# Designing a minibinder against an IrrE N-terminal-like domain

The target was an IrrE N-terminal-like domain-containing protein from Candidatus Lloydbacteria, and the starting design was a helical minibinder of 67 residues.

Target: MPYRQPTVGKVRVWDLVSGKTIWPEIRDDVFRKFLQCLKVVRVCLVKNLKDPRDKRGEPIGGLGLRGWPICINATLHKKWYLRILIHELAHFVFPDAKEEDILEVERVLLRKFTKKQKVVLGAYIPKRFLKKIPARTTWHR

Starting design: DSDEWIEIFELAAEHFREQFRQASPEEREEIKEEFKEFVQTLVKNSGDPEISKEIFKKYYEVISKVE

Folding the sequences together gives this model.
Amino acid sequence: MPYRQPTVGKVRVWDLVSGKTIWPEIRDDVFRKFLQCLKVVRVCLVKNLKDPRDKRGEPIGGLGLRGWPICINATLHKKWYLRILIHELAHFVFPDAKEEDILEVERVLLRKFTKKQKVVLGAYIPKRFLKKIPARTTWHR
Amino acid sequence: DSDEWIEIFELAAEHFREQFRQASPEEREEIKEEFKEFVQTLVKNSGDPEISKEIFKKYYEVISKVE
């Protein structure tokens, strides 16, 4: 079993993936952290999304790199868009988590977020797509 | 909770104001439409006429200042 360390006032990835019942307070705290990330992160749909760092050039479902927009592959069926957004936001909230744990966070939150929470997050996803990843934001660097 | 809808609006307004500040002239109209659609989604899902009125009031204040 993974070792759990207490963190005062912070939700950890273990609180979501331990197999225990997810308390509404934990779910709601993660939702608010997602909204805090979204204050400074653009969300984009990109046709045939590829990781700009991967020379193989294979399509990917989503991209969530620091200093870049969150990008969702527009060639996927629309039913996947919210799932991918949750996945990429989870990387921002749990930056040290393994991909395996992020996939479980995605599954848990997609099931446990309320209809209101899903509607709000989904509303950040644009209806139009871009042909390529937009330039990195210049607001910070 | 009725105040939660207003809080969600304020956080989203920060998102859209930031997108406006970074946007090229060509992008600004698209971002305005995205914000309008976001607000319409919130209003529809709040189900409360008084919250809807306050959200629209705040939306128009944000839009009037975006240049």

The binder's first helix lay against the target's helical residues Leu35, Lys39, Val120 and Tyr124, while its second reached Val119, Ala123 and the loop from Pro126 to Arg128. Binder glutamates paired with target lysines and arginines.

All structures and outcomes here were predicted by computer, and binding was never measured. Each design was made from, and compared with, the best so far, called the reference.

## 1. E4Q

The binder's Glu4, in helix 1, lay against target Lys116 and formed a salt bridge with it. Glutamine was strongly disfavored by the calculation, and no reliable complex emerged. It has nearly the same shape, so the missing charge was the likely cause.

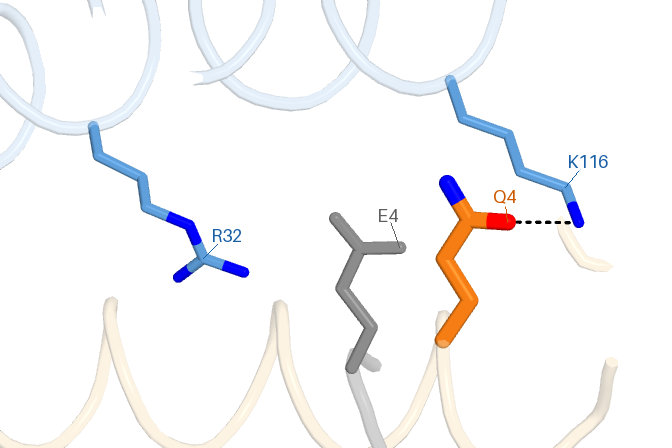
E4Q near target Arg32 and Lys116, with the old side chain gray, the new one orange and target residues blue. Only one of the repeated predictions is pictured each time, with dashes for its possible hydrogen bonds; only those that persist from model to model count as bonds in the text.

## 2. E18T and F38W

Glu18 in helix 1 grazed target Lys39 and Trp139, while Phe38 in helix 2 rested on target Ala123 and Tyr124. The pair underperformed in silico. Thr18 made only glancing contacts, Trp38 kept the same partners, and the binder's Leu11 lost target Lys39. Neither mutation could yet be blamed individually.

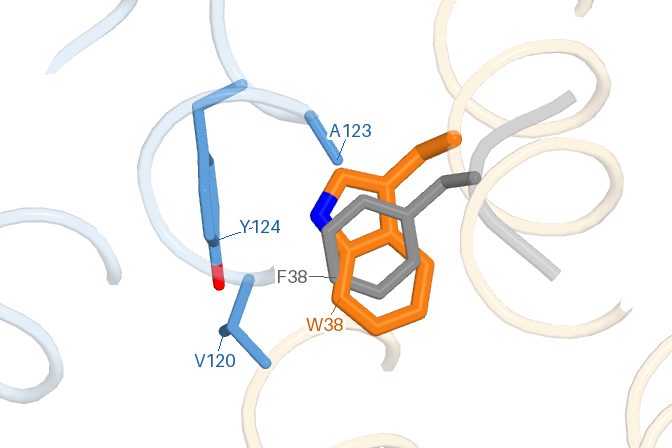
F38W beside target Val120, Ala123 and Tyr124.

## 3. N45W

Asn45, in helix 2, touched target Val119. Tryptophan was predicted to be tolerated, without an advantage. It also reached target Lys115, but the binder's Thr41 lost target Ala123, perhaps cancelling the gain.

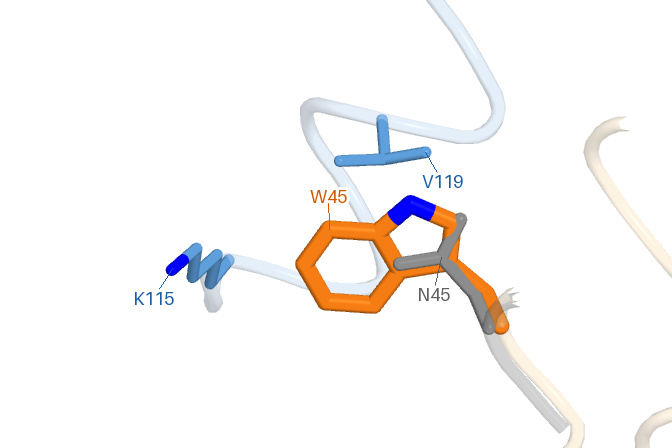
N45W with target Lys115 and Val119.

## 4. E34K

Glu34, in helix 2, leaned on target Pro126. The modelled interaction got much weaker with lysine, and the binder could not be placed reliably. A positive charge was probably unwelcome near the target's Arg42, Lys127 and Arg128.

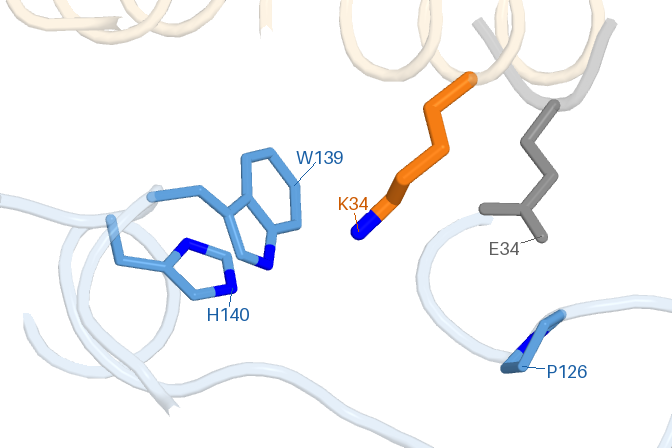
E34K near target Pro126, Trp139 and His140.

## 5. Q22A and F38I

Gln22 in helix 1 met target Thr137 and Trp139, and Phe38 covered target Ala123 and Tyr124. Together the mutations were predicted to be severely damaging, leaving no dependable structure. Both reduced side-chain size, but their effects could not be separated.

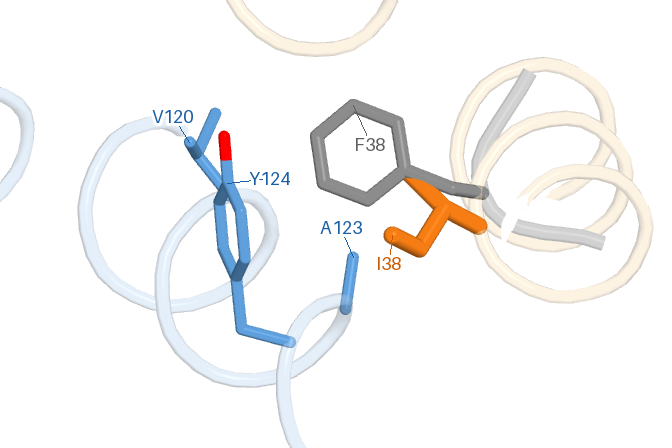
F38I among target Val120, Ala123 and Tyr124.

## 6. D1R and E30D

The binder's terminal Asp1 brushed target Lys116, and Glu30 in helix 2 formed a salt bridge with target Arg128. The calculation disfavored this design. Arg1 remained peripheral, and Asp30 lost the bridge, although the binder's Glu33 now touched that arginine. Either aspartate's shorter reach or the added positive charge could have been responsible.

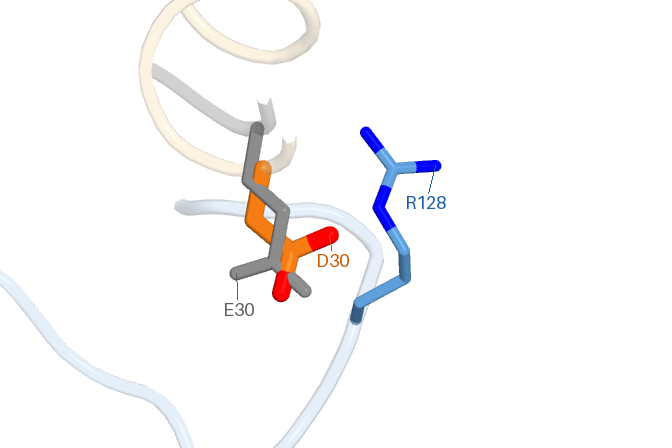
E30D opposite target Arg128.

## 7. L11A

Leu11, in helix 1, nestled against target Leu35 and Lys39. With alanine, the modelled interaction got weaker. The Leu35 contact disappeared, as did the salt bridge from the binder's Glu7 to target Arg32. A methyl group was probably too small to cover this hydrophobic patch.

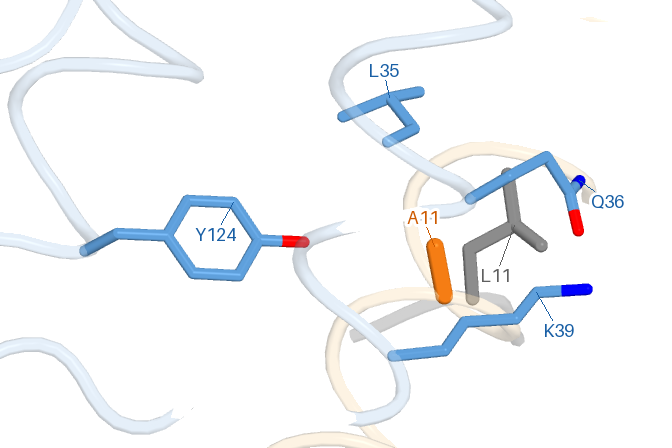
L11A with target Leu35, Gln36, Lys39 and Tyr124.

## 8. W5Y

Trp5, in helix 1, lay along target Lys116. Tyrosine underperformed badly in silico and yielded no trustworthy arrangement. The broader indole ring may have covered the lysine's hydrocarbon stem better.

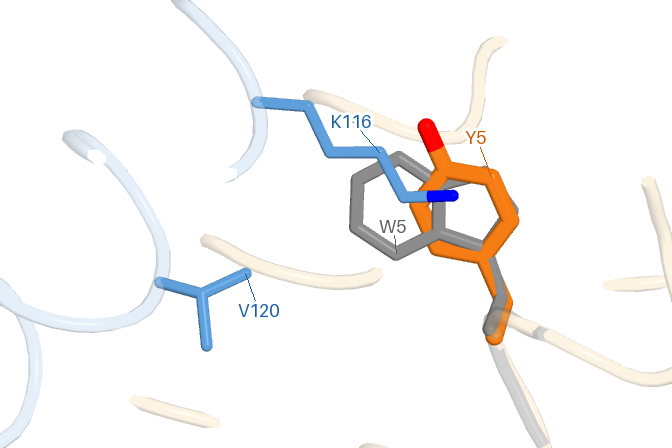
W5Y laid onto the earlier design's pose, near target Lys116 and Val120.

## 9. N45D

Aspartate replaced Asn45, the binder's contact with target Val119. The calculation strongly disfavored it and found no convincing placement. Since tryptophan had been tolerated, the likely problem was charge beside a nonpolar side chain.

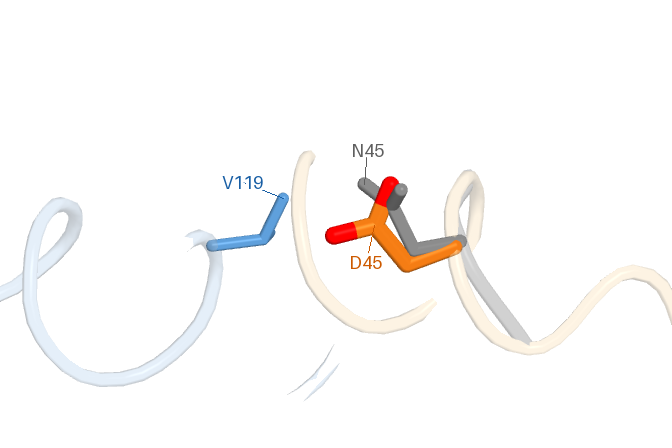
N45D laid onto the earlier design's pose, beside target Val119.

## 10. E34L

Leucine took the place of Glu34, next to target Pro126. This was predicted to be highly damaging. Leu34 touched Pro126 and target Trp139, but the binder shifted. Despite new polar contacts elsewhere, its Glu7 lost target Arg32, and its Leu11 and Glu14 no longer rested on target Lys39. Taken with E34K, this suggested that the negative charge helped position the binder.

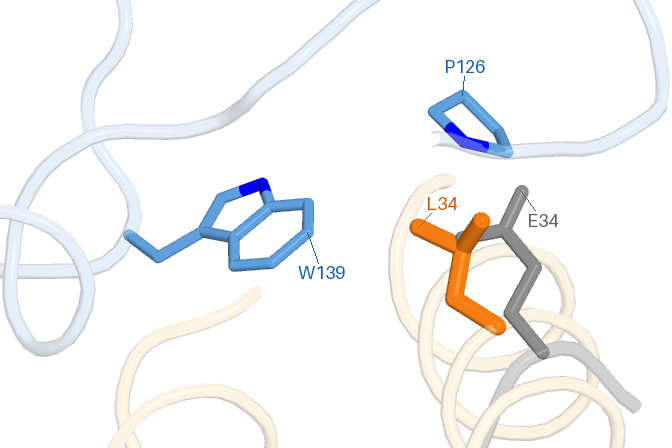
E34L with target Pro126 and Trp139.

## 11. H15L

His15, in helix 1, hydrogen-bonded to the backbone of target Leu38 and Val41 and contacted target Leu38, Arg42 and Tyr124. Leucine made the modelled interaction far weaker, and the complex became uncertain. Its side chain cannot form hydrogen bonds, so it probably left those backbone groups without partners.

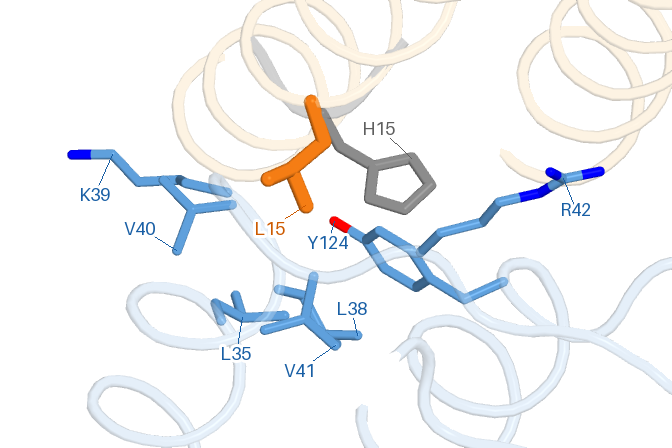
H15L laid onto the earlier design's pose, among target Leu38, Val41, Arg42 and Tyr124.

## 12. E14K

Glu14, in helix 1, rested on target Lys39 and formed a salt bridge with it. The charge reversal underperformed severely in silico, with no credible docking. Attraction had presumably become repulsion.

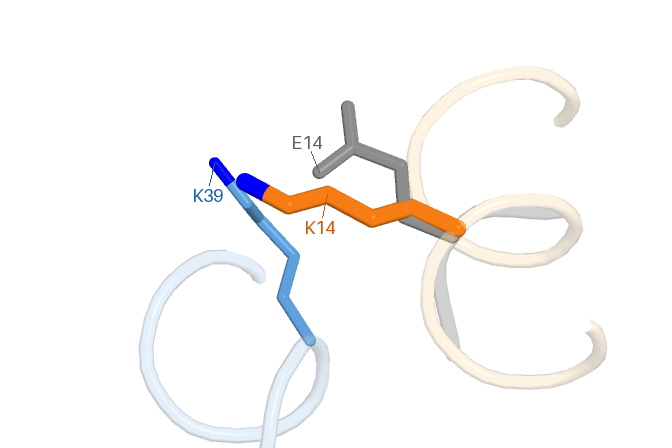
E14K laid onto the earlier design's pose, opposite target Lys39.

## 13. F38W

Phe38, which sat against target Ala123 and Tyr124, became tryptophan, this time alone. The calculation heavily disfavored it and gave no reliable complex. The larger ring may have crowded the site, though the contacts did not explain why design 2 suffered less.

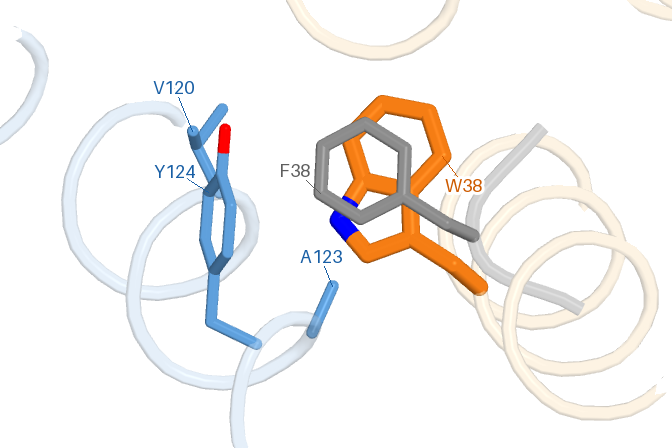
F38W near target Val120, Ala123 and Tyr124.

## 14. E18N

Glu18 had only marginal contact with target Lys39 and Trp139. Asparagine outperformed it in silico, and this design became the reference. Asn18 hydrogen-bonded to the backbone of Lys39. Its short amide can donate a bond that glutamate cannot, which probably explained the gain.

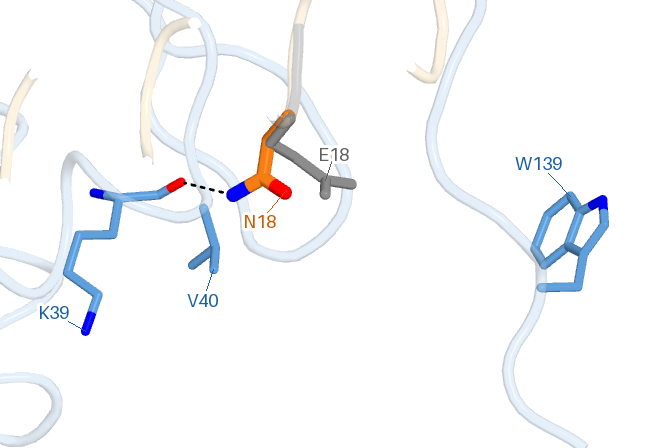
E18N with target Lys39, Val40 and Trp139.

## 15. E37D

Glu37, in helix 2, lay against target Lys127. Aspartate left the modelled interaction essentially unchanged and was not kept. It formed a salt bridge with Lys127, but the binder's Glu30 lost packing against target Arg128, possibly an even trade.

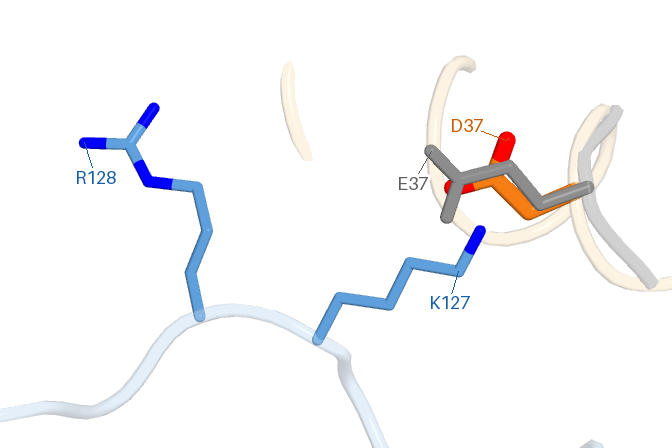
E37D beside target Lys127 and Arg128.

## 16. L11F and N45A

Leu11 contacted target Leu35 and Lys39, and Asn45 contacted target Val119. This pair was predicted to be advantageous and joined E18N in the reference. Phe11 kept both partners and added target Gln36, Ala45 only skimmed Val119, and the binder's Ala12 lost packing against target Tyr124. Fuller coverage by the ring would fit the L11A result, but neither mutation was tested alone.

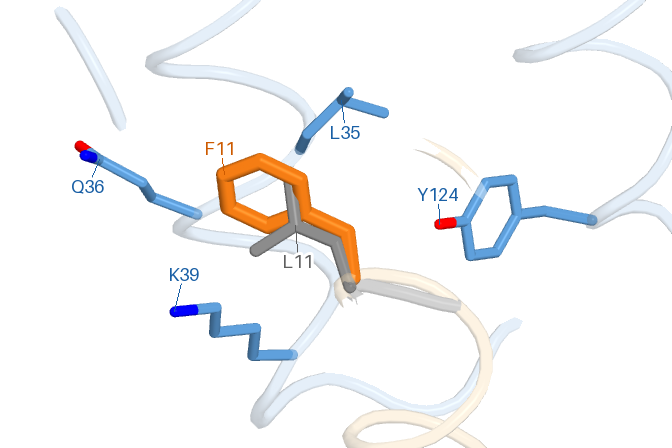
L11F with target Leu35, Gln36, Lys39 and Tyr124.

## 17. F38Y

Tyrosine added a hydroxyl to Phe38, the ring facing target Ala123 and Tyr124. The calculation was indifferent, and the reference stood. Tyr38 kept both contacts, while the binder's His15 lost packing against target Leu38. The hydroxyl apparently offered little.

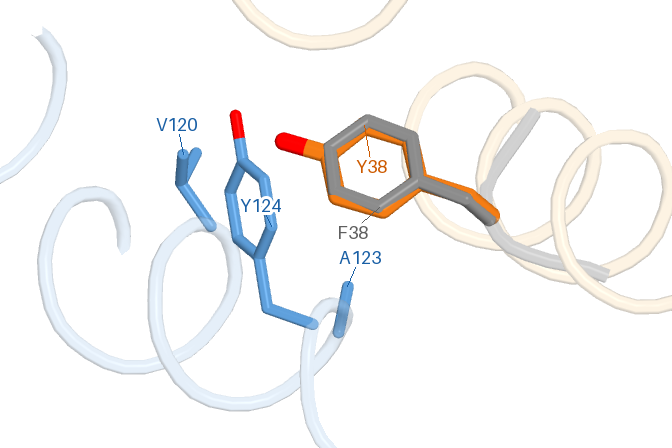
F38Y beside target Val120, Ala123 and Tyr124.

## 18. F38I

Isoleucine alone replaced Phe38 against target Ala123 and Tyr124. The modelled interaction got stronger, and the mutation was kept. Ile38 retained both partners, the binder's Trp5 and Leu42 reached target Val120, and its Glu34 formed a salt bridge with target Arg42. The smaller side chain may have let the helices settle closer. The contrast with design 5 could have reflected Q22A there or the mutations adopted since.

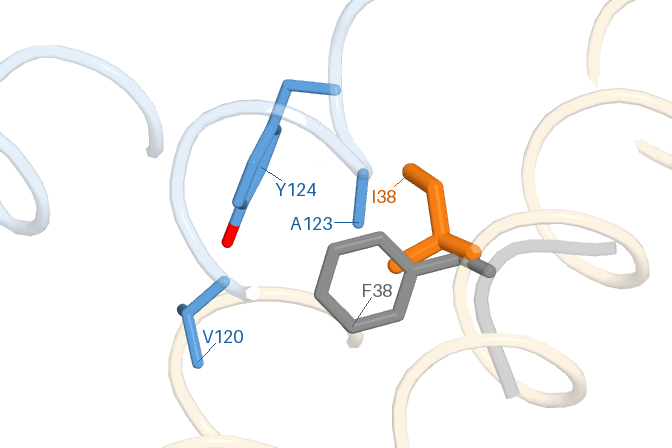
F38I with target Val120, Ala123 and Tyr124.

## The final design

The best design carried L11F, E18N, F38I and N45A. It far outperformed the start in silico, and its interface was predicted with confidence.

Final design: DSDEWIEIFEFAAEHFRNQFRQASPEEREEIKEEFKEIVQTLVKASGDPEISKEIFKKYYEVISKVE

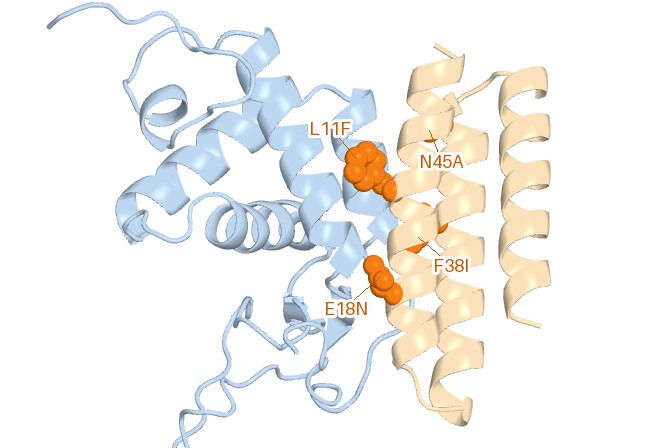
The final complex, with the target pale blue, the binder pale orange and side chains that differ from the start as orange spheres.

## What this target wants from a binder

The predictions favored acidic residues facing the target's positive charges. Binder Glu4 by target Lys116, Glu14 by target Lys39 and Glu34 by target Arg42 were all sensitive to replacement, while position 37 accepted either acid. They also favored side chains that hydrogen-bond to the target backbone from Leu38 to Val41, namely the binder's His15 and Asn18.

Nonpolar positions needed the appropriate size: tryptophan at binder position 5, leucine or phenylalanine at 11 against target Leu35, and, in the final context, isoleucine at 38 against target Ala123 and Tyr124. Position 45 accepted varied neutral residues.

The calculations argued against neutralizing or reversing the key acids, replacing His15 with leucine, shrinking positions 5 or 11, putting tryptophan at 38, or placing an acid beside target Val119.